Interviewer: The target is an AsnC family transcriptional regulator: MENSLWEVQGDAVPNPIRVDDTDLAILSELSKDGRIPNNVLASKVGVAPSTCLGRVKALHTARVITGYHAAINEKLLGVSVNAMVSILVSPSARDRLLASAKSLQQLPEVKEVFVLGGSPDLLVRVATRSIEDLRTFVATHLGANRAFSSTQTAIIFEHLS

The starting design is a 76-residue minibinder: SGADDPAERELLREIEKLMPGVDPEEVERVWRDSPNNRMFLRQFRENKGNPERRGWIAIAAAVVLQKEYERRKAAQ

Predicted starting complex, target first:
């Protein structure tokens, strides 16, 4: 019997999903290459193609797989400026903090939005083709927004490890 | 303890590299007290197969922890 990671004493947790070693292997391969052909995926995880297809469909239906995204080398597309923007939301707009975060998420330059406990209220990663585009983005979408009482932008030139 | 978790230790090591002006022991203390530590750790774990995203998560965490460190210092 498969062990449920979601089962706890007392109140029920969200509907637990039976996840065995085959399912974990499928998830691991799909996280590296979401376009892997099913027959190749099946071979890698050691099951028949029909079994693999059924497992993948079940993982989709259970919303364990929530989507697929291209990993894009944006530098080759000329997107080379990255910034972290710290945002304070006006006291009068704090009840709409999550709505503000979701609105920012819809903007193509916004790559990630972090909703924080404490200060700042939001941290946003913005990526643009130029520093001028970054300045325009900040002025247009953040500076002009009355819900945001302040913003602080840190341009990230390099990540050196 | 939370620092015994391999993923948490890995994320903390990356954050410490990004906060070179702060003693690693103090970074760990600020991390432990941060209201954001569980959110950053969850995102880091969820992106195990994506080192680029893990790098951005560590940078985001370091930015937040630097601000938390500065507030903590100002309150002394």
């Amino acid at each position: 019997m498969e062990n449920s990671l979601w089962e706890v004493q007392g109140d029920a947790v969200p509907n637990p999903i039976r996840v065995d070693d085959t399912d974990l292997a499928i998830l691991s391969e799909l996280s590296k290459d979401g376009r892997i052909p099913n027959n190749v995926l099946a071979s890698k995880v050691g099951v028949a193609p029909s079994t693999c297809l059924g497992r993948v469909k079940a993982l989709h239906t259970a919303r364990v797989i929530t989507g697929y995204h291209a990993a894009i080398n944006e530098k080759l597309l000329g997107v080379s400026v990255n910034a972290m923007v710290s945002i304070l939301v006006s006291p009068s707009a704090r009840d709409r903090l999550l709505a503000s975060a979701k609105s920012l998420q819809q903007l193509p330059e916004v790559k990630e939005v972090f909703v924080l406990g404490g200060s700042p209220d939001l941290l946003v990663r913005v990526a643009t083709r130029s520093i001028e585009d970054l300045r325009t983005f900040v002025a247009t979408h953040l500076g002009a927004n009355r819900a945001f009482s302040s913003t602080q932008t840190a341009i990230i030139f390099e990540h050196l490890s | 303890s939370g620092a015994d978790d391999p993923a948490e230790r890995e994320l903390l090591r990356e954050i410490e590299k990004l906060m070179p002006g702060v003693d690693p022991e103090e970074v760990e203390r600020v991390w432990r007290d941060s209201p954001n530590n569980r959110m950053f750790l969850r995102q880091f774990r969820e992106n195990k197969g994506n080192p680029e995203r893990r790098g951005w998560i560590a940078i985001a965490a370091a930015v937040v922890l630097q601000k938390e460190y500065e507030r903590r210092k100002a309150a002394q």

Where do they meet?

Designer: Binder helices 3 and 4 cover target strands bearing Met84, Phe114, Leu116 and Leu123, and reach loop residues including Gly117, Pro120 and Ile156. Every structure and binding change here is computed, not measured.

Interviewer: I'll name binder replacements, then the target residues contacted. Take Met39→His, Ala60→Arg and Val64→Ala. Met39 and Ala60 touch Phe114, and Val64 touches Leu116. Do we lose affinity?

Designer: Yes, predicted affinity falls, and no reliable pose emerges. Polar side chains probably suit target Phe114 poorly, and alanine offers Leu116 less surface. We keep the starting design.

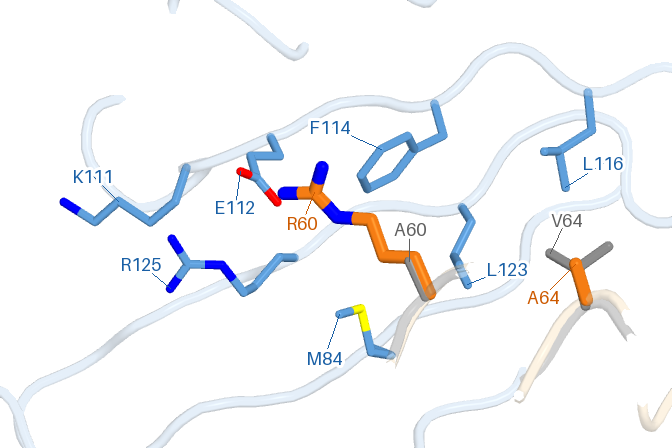
Ala60→Arg and Val64→Ala overlaid on the earlier pose near target Phe114 and Leu116, with old side chains gray, new ones orange and target residues blue. Only one of the repeated predictions is pictured each time, with dashes for its possible hydrogen bonds; some don't hold up in repeat predictions, and the text doesn't count them.

Interviewer: Gly49 has no stable partner, while Lys67 touches Pro120 and hydrogen-bonds to Gln152. Should I prioritize Gly49→Asn with Lys67→Met?

Designer: Yes, predicted binding rises sharply, making this the best design so far. Met67 keeps the Pro120 contact without the hydrogen bond, and Asn49 grazes target Ser31 and Lys32. An uncharged chain may suit proline's ring better, though either replacement could be responsible.

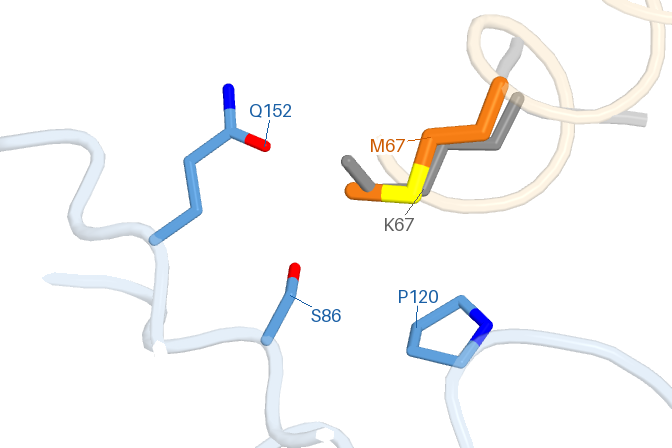
Lys67→Met beside target Ser86, Pro120 and Gln152.

Interviewer: Met39 meets Phe114, Val63 meets Leu123, and Trp56 lies against Asn82, Arg125, Ile156 and His159. Would Met39→Ala, Trp56→Phe and Val63→Phe compromise the hold?

Designer: Yes, the modelled hold weakens greatly, with no dependable pose. Shrinking two side chains may leave gaps, while enlarging the third may cause crowding.

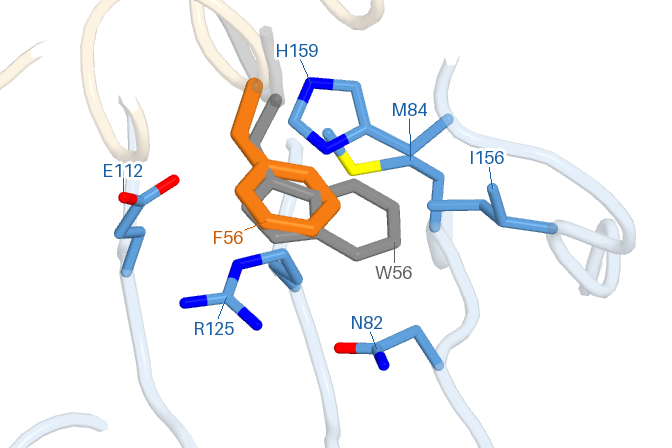
Trp56→Phe among target Asn82, Arg125, Ile156 and His159.

Interviewer: If we make Trp56→Leu at that same patch, plus Met67→Ile against Pro120, do we lose affinity?

Designer: Yes, computed affinity falls steeply, and the binder's placement is uncertain. Leucine probably cannot span the surface that tryptophan's broad rings cover, though the branched isoleucine may also contribute.

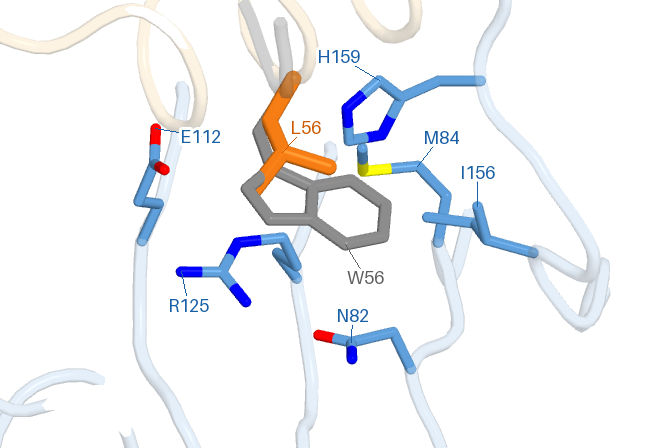
Trp56→Leu near target Asn82, Arg125 and Ile156.

Interviewer: Pro35, in a binder loop, rests on Gly117. Should I prioritize Pro35→Leu together with Trp56→Pro at the Ile156 patch?

Designer: No, predicted binding is far weaker, with no trustworthy pose. Proline removes the aromatic surface and lacks a backbone hydrogen-bond donor, so it may also distort helix 4.

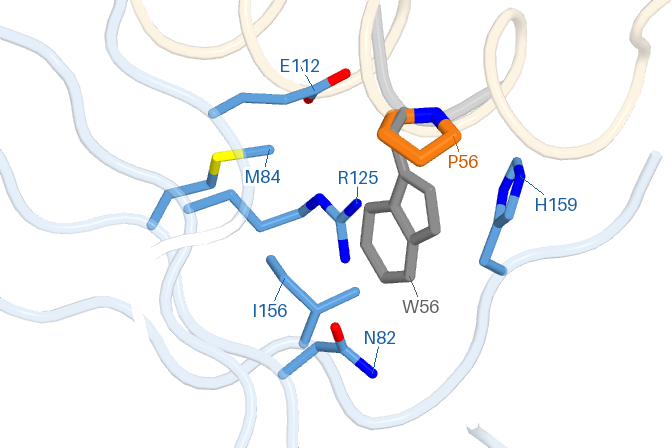
Trp56→Pro overlaid on the earlier pose near target Arg125 and Ile156.

Interviewer: Ile57 only brushes Glu112, while Ala60 sits against Met84 and Phe114. Would Ile57→Leu with Ala60→Gly compromise the hold?

Designer: Yes, it is expected to loosen. Leu57 reaches Phe114, and binder Phe40, Arg53 and Val63 gain contacts, but Gly60 merely skims target Met84 and Leu123. Losing alanine's methyl group and its helix stabilization may outweigh those gains.

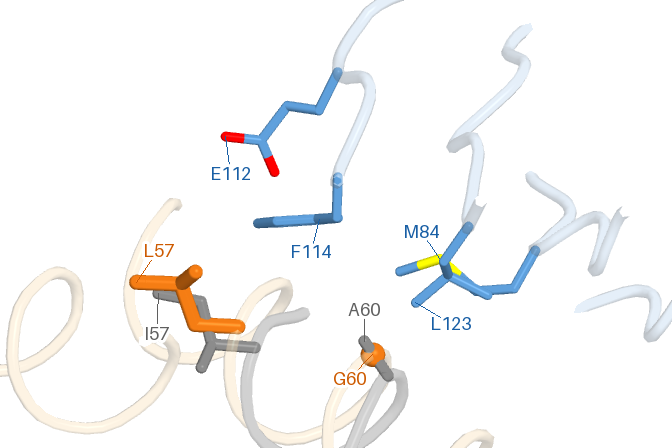
Ile57→Leu and Ala60→Gly near target Met84, Glu112 and Phe114.

Interviewer: If we pair Trp56→Phe at the Ile156 patch with Ala60→Leu against Met84 and Phe114, do we lose affinity?

Designer: Yes, a large loss is predicted. Without a credible pose, I can only infer that leucine overfills alanine's space or phenylalanine underfills tryptophan's.

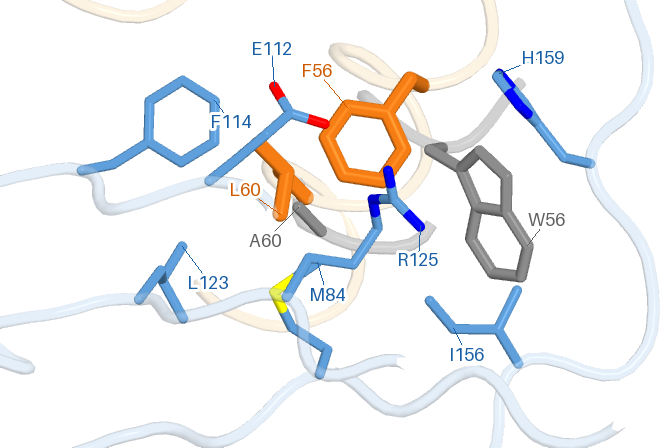
Trp56→Phe and Ala60→Leu near target Met84, Phe114 and Ile156.

Interviewer: Ile59 touches Met84 and shares Ile156 and His159 with Trp56. Should I prioritize Trp56→Glu with Ile59→Arg?

Designer: No, modelled binding drops sharply, and the pose is unresolved. Burying charges on this largely nonpolar patch probably strips away their water with little compensation.

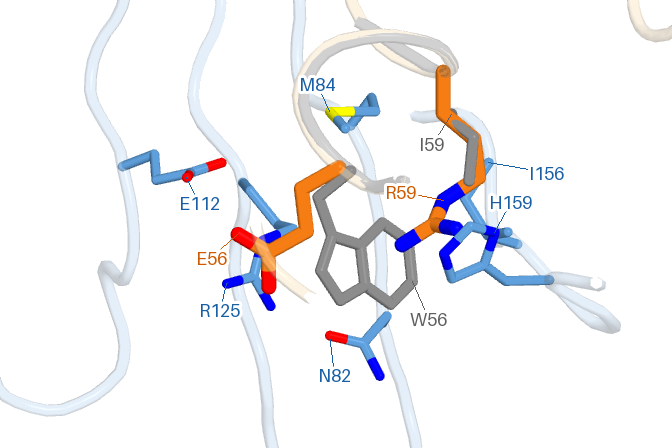
Trp56→Glu and Ile59→Arg overlaid on the earlier pose near target Met84, Ile156 and His159.

Interviewer: Arg53 forms a salt bridge with Glu112, Met39 touches Phe114, and Val63 touches Leu123. Would Met39→Val, Arg53→Asp and Val63→Glu compromise the hold?

Designer: Yes, severely in the prediction, which gives no clear placement. Aspartate could repel target Glu112, glutamate brings charge to a nonpolar surface, and valine lacks methionine's reach.

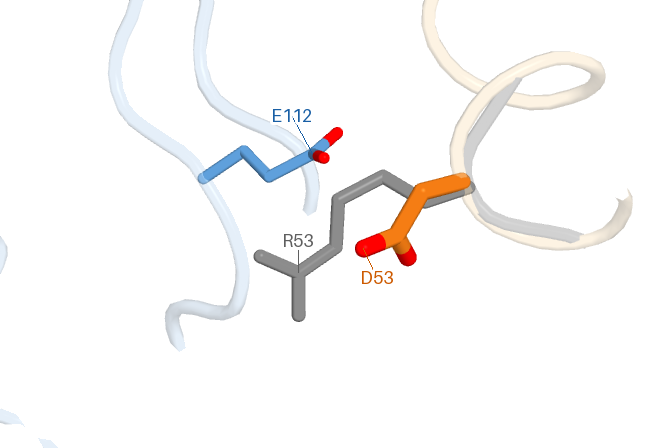
Arg53→Asp overlaid on the earlier pose beside target Glu112.

Interviewer: Gln43 lies on Phe114, while Ala3 and Val27 make no lasting target contact. If we make Ala3→Leu, Val27→Ile and Gln43→Val, do we lose affinity?

Designer: No, predicted affinity rises greatly, and all three carry forward into the best design so far. Val43 meets target Trp6, binder Met39 adds Glu7 and Val8, and binder Phe40 adds Leu116. A compact nonpolar side chain may help the target's N-terminal strand settle against helix 3. Leu3 and Ile27 still lack stable contacts, but could help indirectly.

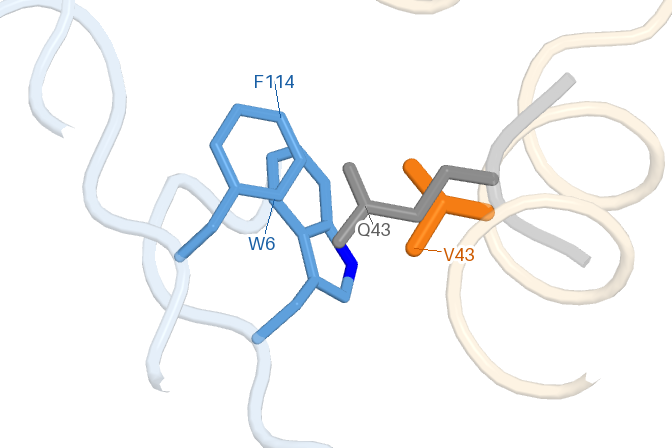
Gln43→Val beside target Trp6 and Phe114.

Interviewer: Val43 now rests on Trp6, and binder Phe44 has no regular partner. Should I prioritize Val43→Met with Phe44→Tyr?

Designer: No, computed binding falls. Met43 touches Phe114 instead, Tyr44 finds no steady partner, and binder Phe40 loses Leu116. Like glutamine, methionine may be too long to fit well beside Trp6.

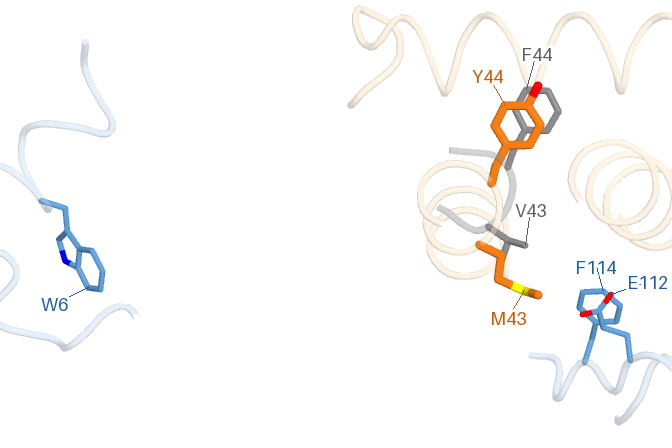
Val43→Met and Phe44→Tyr near target Trp6, Glu112 and Phe114.

Interviewer: Met39 contacts Trp6, Glu7, Val8 and Phe114. Asn49 now hydrogen-bonds to Ser31, and Glu52 grazes His159 and Leu160. Would Met39→Gln, Asn49→Leu and Glu52→Asp compromise the hold?

Designer: Yes, the predicted hold is far weaker. Gln39 turns to target Leu116 and hydrogen-bonds to the Val115 and Gly117 backbone. Leu49 touches target Leu27 and bonds to Ser31 through its backbone, while Asp52 stays peripheral. Binder Val64 loses Leu116, and Arg71 loses its bond to target Ser119. The new hydrogen bonds apparently cannot repay the lost packing.

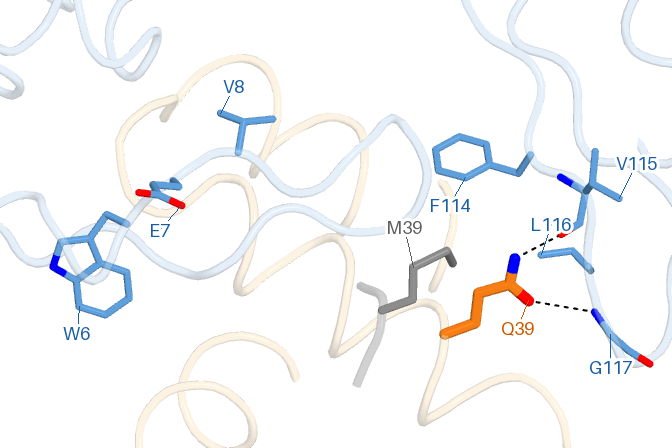
Met39→Gln among target Trp6, Phe114, Val115 and Gly117.

Interviewer: Met39 occupies the Trp6 and Phe114 cluster, Gly55 skims His159 and Leu160, and Arg71 hydrogen-bonds to the Ser119 backbone. With Met39→Leu, Gly55→Tyr and Arg71→Ser, do we lose affinity?

Designer: Yes, modelled affinity plunges, leaving no convincing pose. Serine is probably too short to reach Ser119, tyrosine may crowd the edge, and leucine may fit less readily than flexible methionine.

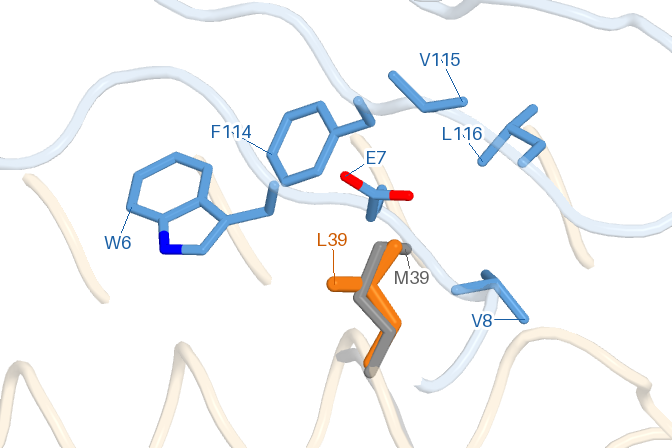
Met39→Leu overlaid on the earlier pose near target Trp6, Val8 and Phe114.

Interviewer: Arg53 now pairs with Glu2 and Glu112 and bonds to the Asn3 backbone. Val43 touches Trp6, and Arg71 holds Ser119. Should I prioritize Val43→Asn, Arg53→Tyr and Arg71→His?

Designer: No, binding is expected to fall greatly, and this variant cannot be placed reliably. Tyrosine cannot form those salt bridges, and asparagine probably suits Trp6 less, but the effects are inseparable.

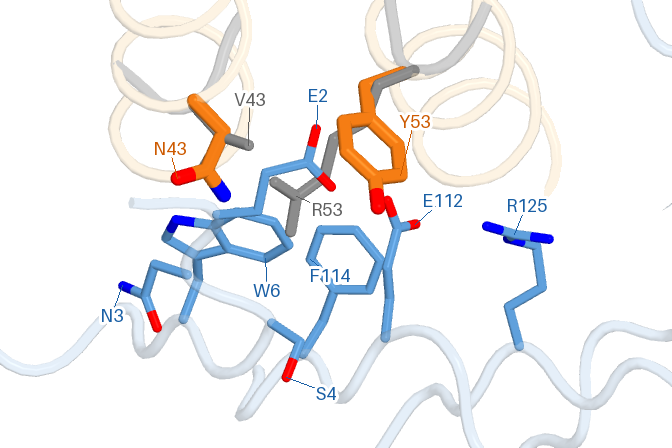
Arg53→Tyr and Val43→Asn overlaid on the earlier pose near target Glu2, Trp6 and Glu112.

Interviewer: Asn36 touches Val8 and Leu116 and hydrogen-bonds to the Gly117 backbone. Would Asn36→Leu, with Met39→Phe in the Trp6 cluster, compromise the hold?

Designer: Yes, the computed hold weakens drastically. Both positions keep their packing partners, and Phe39 adds Leu116, but the hydrogen bond disappears. Binder Pro35 loses Gly117, while Phe40 and Val64 lose Leu116. The bulky ring may displace its neighbours.

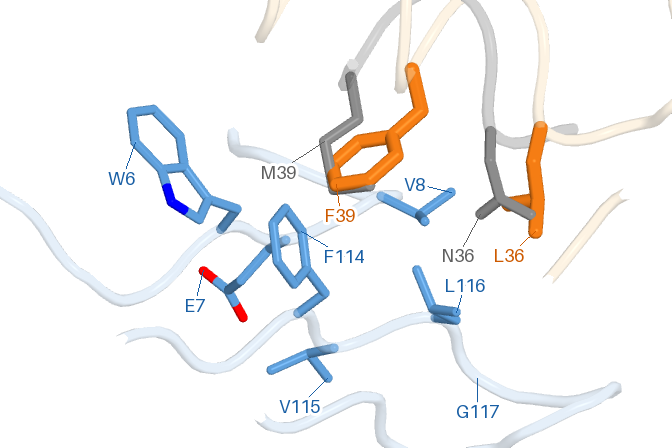
Asn36→Leu and Met39→Phe near target Val8, Leu116 and Gly117.

Interviewer: Arg42 hydrogen-bonds to the Glu7 backbone, and Arg53 engages Glu2, Asn3 and Glu112. Should I prioritize Arg42→Pro with Arg53→Gln?

Designer: No, predicted binding falls steeply. Pro42 makes no lasting contact, Gln53 has only a hydrogen bond to Glu112, and binder Met39 loses Glu7 and Val8. The arginines plausibly secure the target's N-terminal segment, and proline may also bend helix 3.

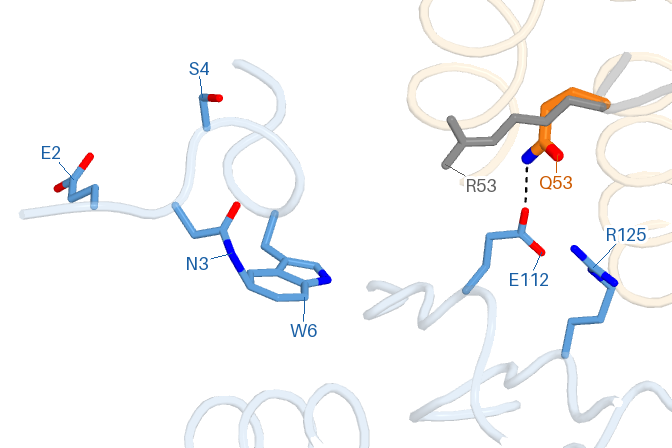
Arg53→Gln near target Glu2, Asn3 and Glu112.

Interviewer: Which design is best overall?

Designer: The one carrying Ala3→Leu, Val27→Ile, Gln43→Val, Gly49→Asn and Lys67→Met. Its interface is confidently modelled, and it is predicted to bind far better than the start: SGLDDPAERELLREIEKLMPGVDPEEIERVWRDSPNNRMFLRVFRENKNNPERRGWIAIAAAVVLQMEYERRKAAQ

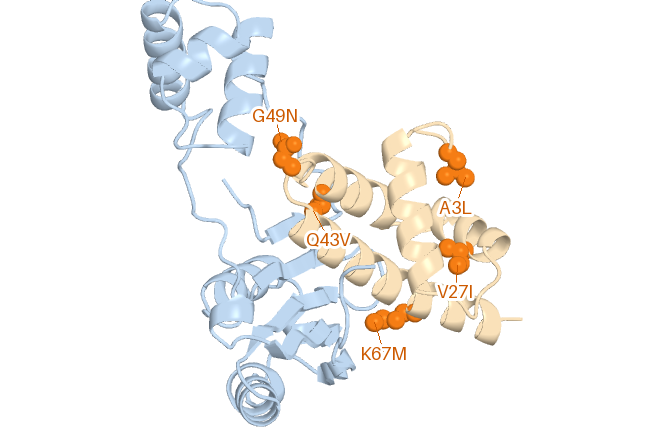
The final complex, with the target pale blue, the binder pale orange and side chains that differ from the start as orange spheres.

Interviewer: What does this target want from a binder?

Designer: The predictions favor a closely fitted nonpolar core with polar anchors, though grouped replacements leave each position's role an inference. On helix 4, they favor broad aromatic Trp56, small Ala60, nonpolar Ile59, Val63 and Val64, and Met67 against target Pro120. On helix 3, they favor flexible Met39 and compact Val43 against target Trp6, with Phe40 over Phe114 and Leu116.

Around that core, they favor positive Arg53 facing target Glu2 and Glu112, Asn49 beside target Ser31, and binder Asn36, Arg42 and Arg71 bonding to the target backbone. They disfavor charges in the core, prolines in these helices, shrinking Trp56, resizing Ala60, and trading established packing for extra contacts.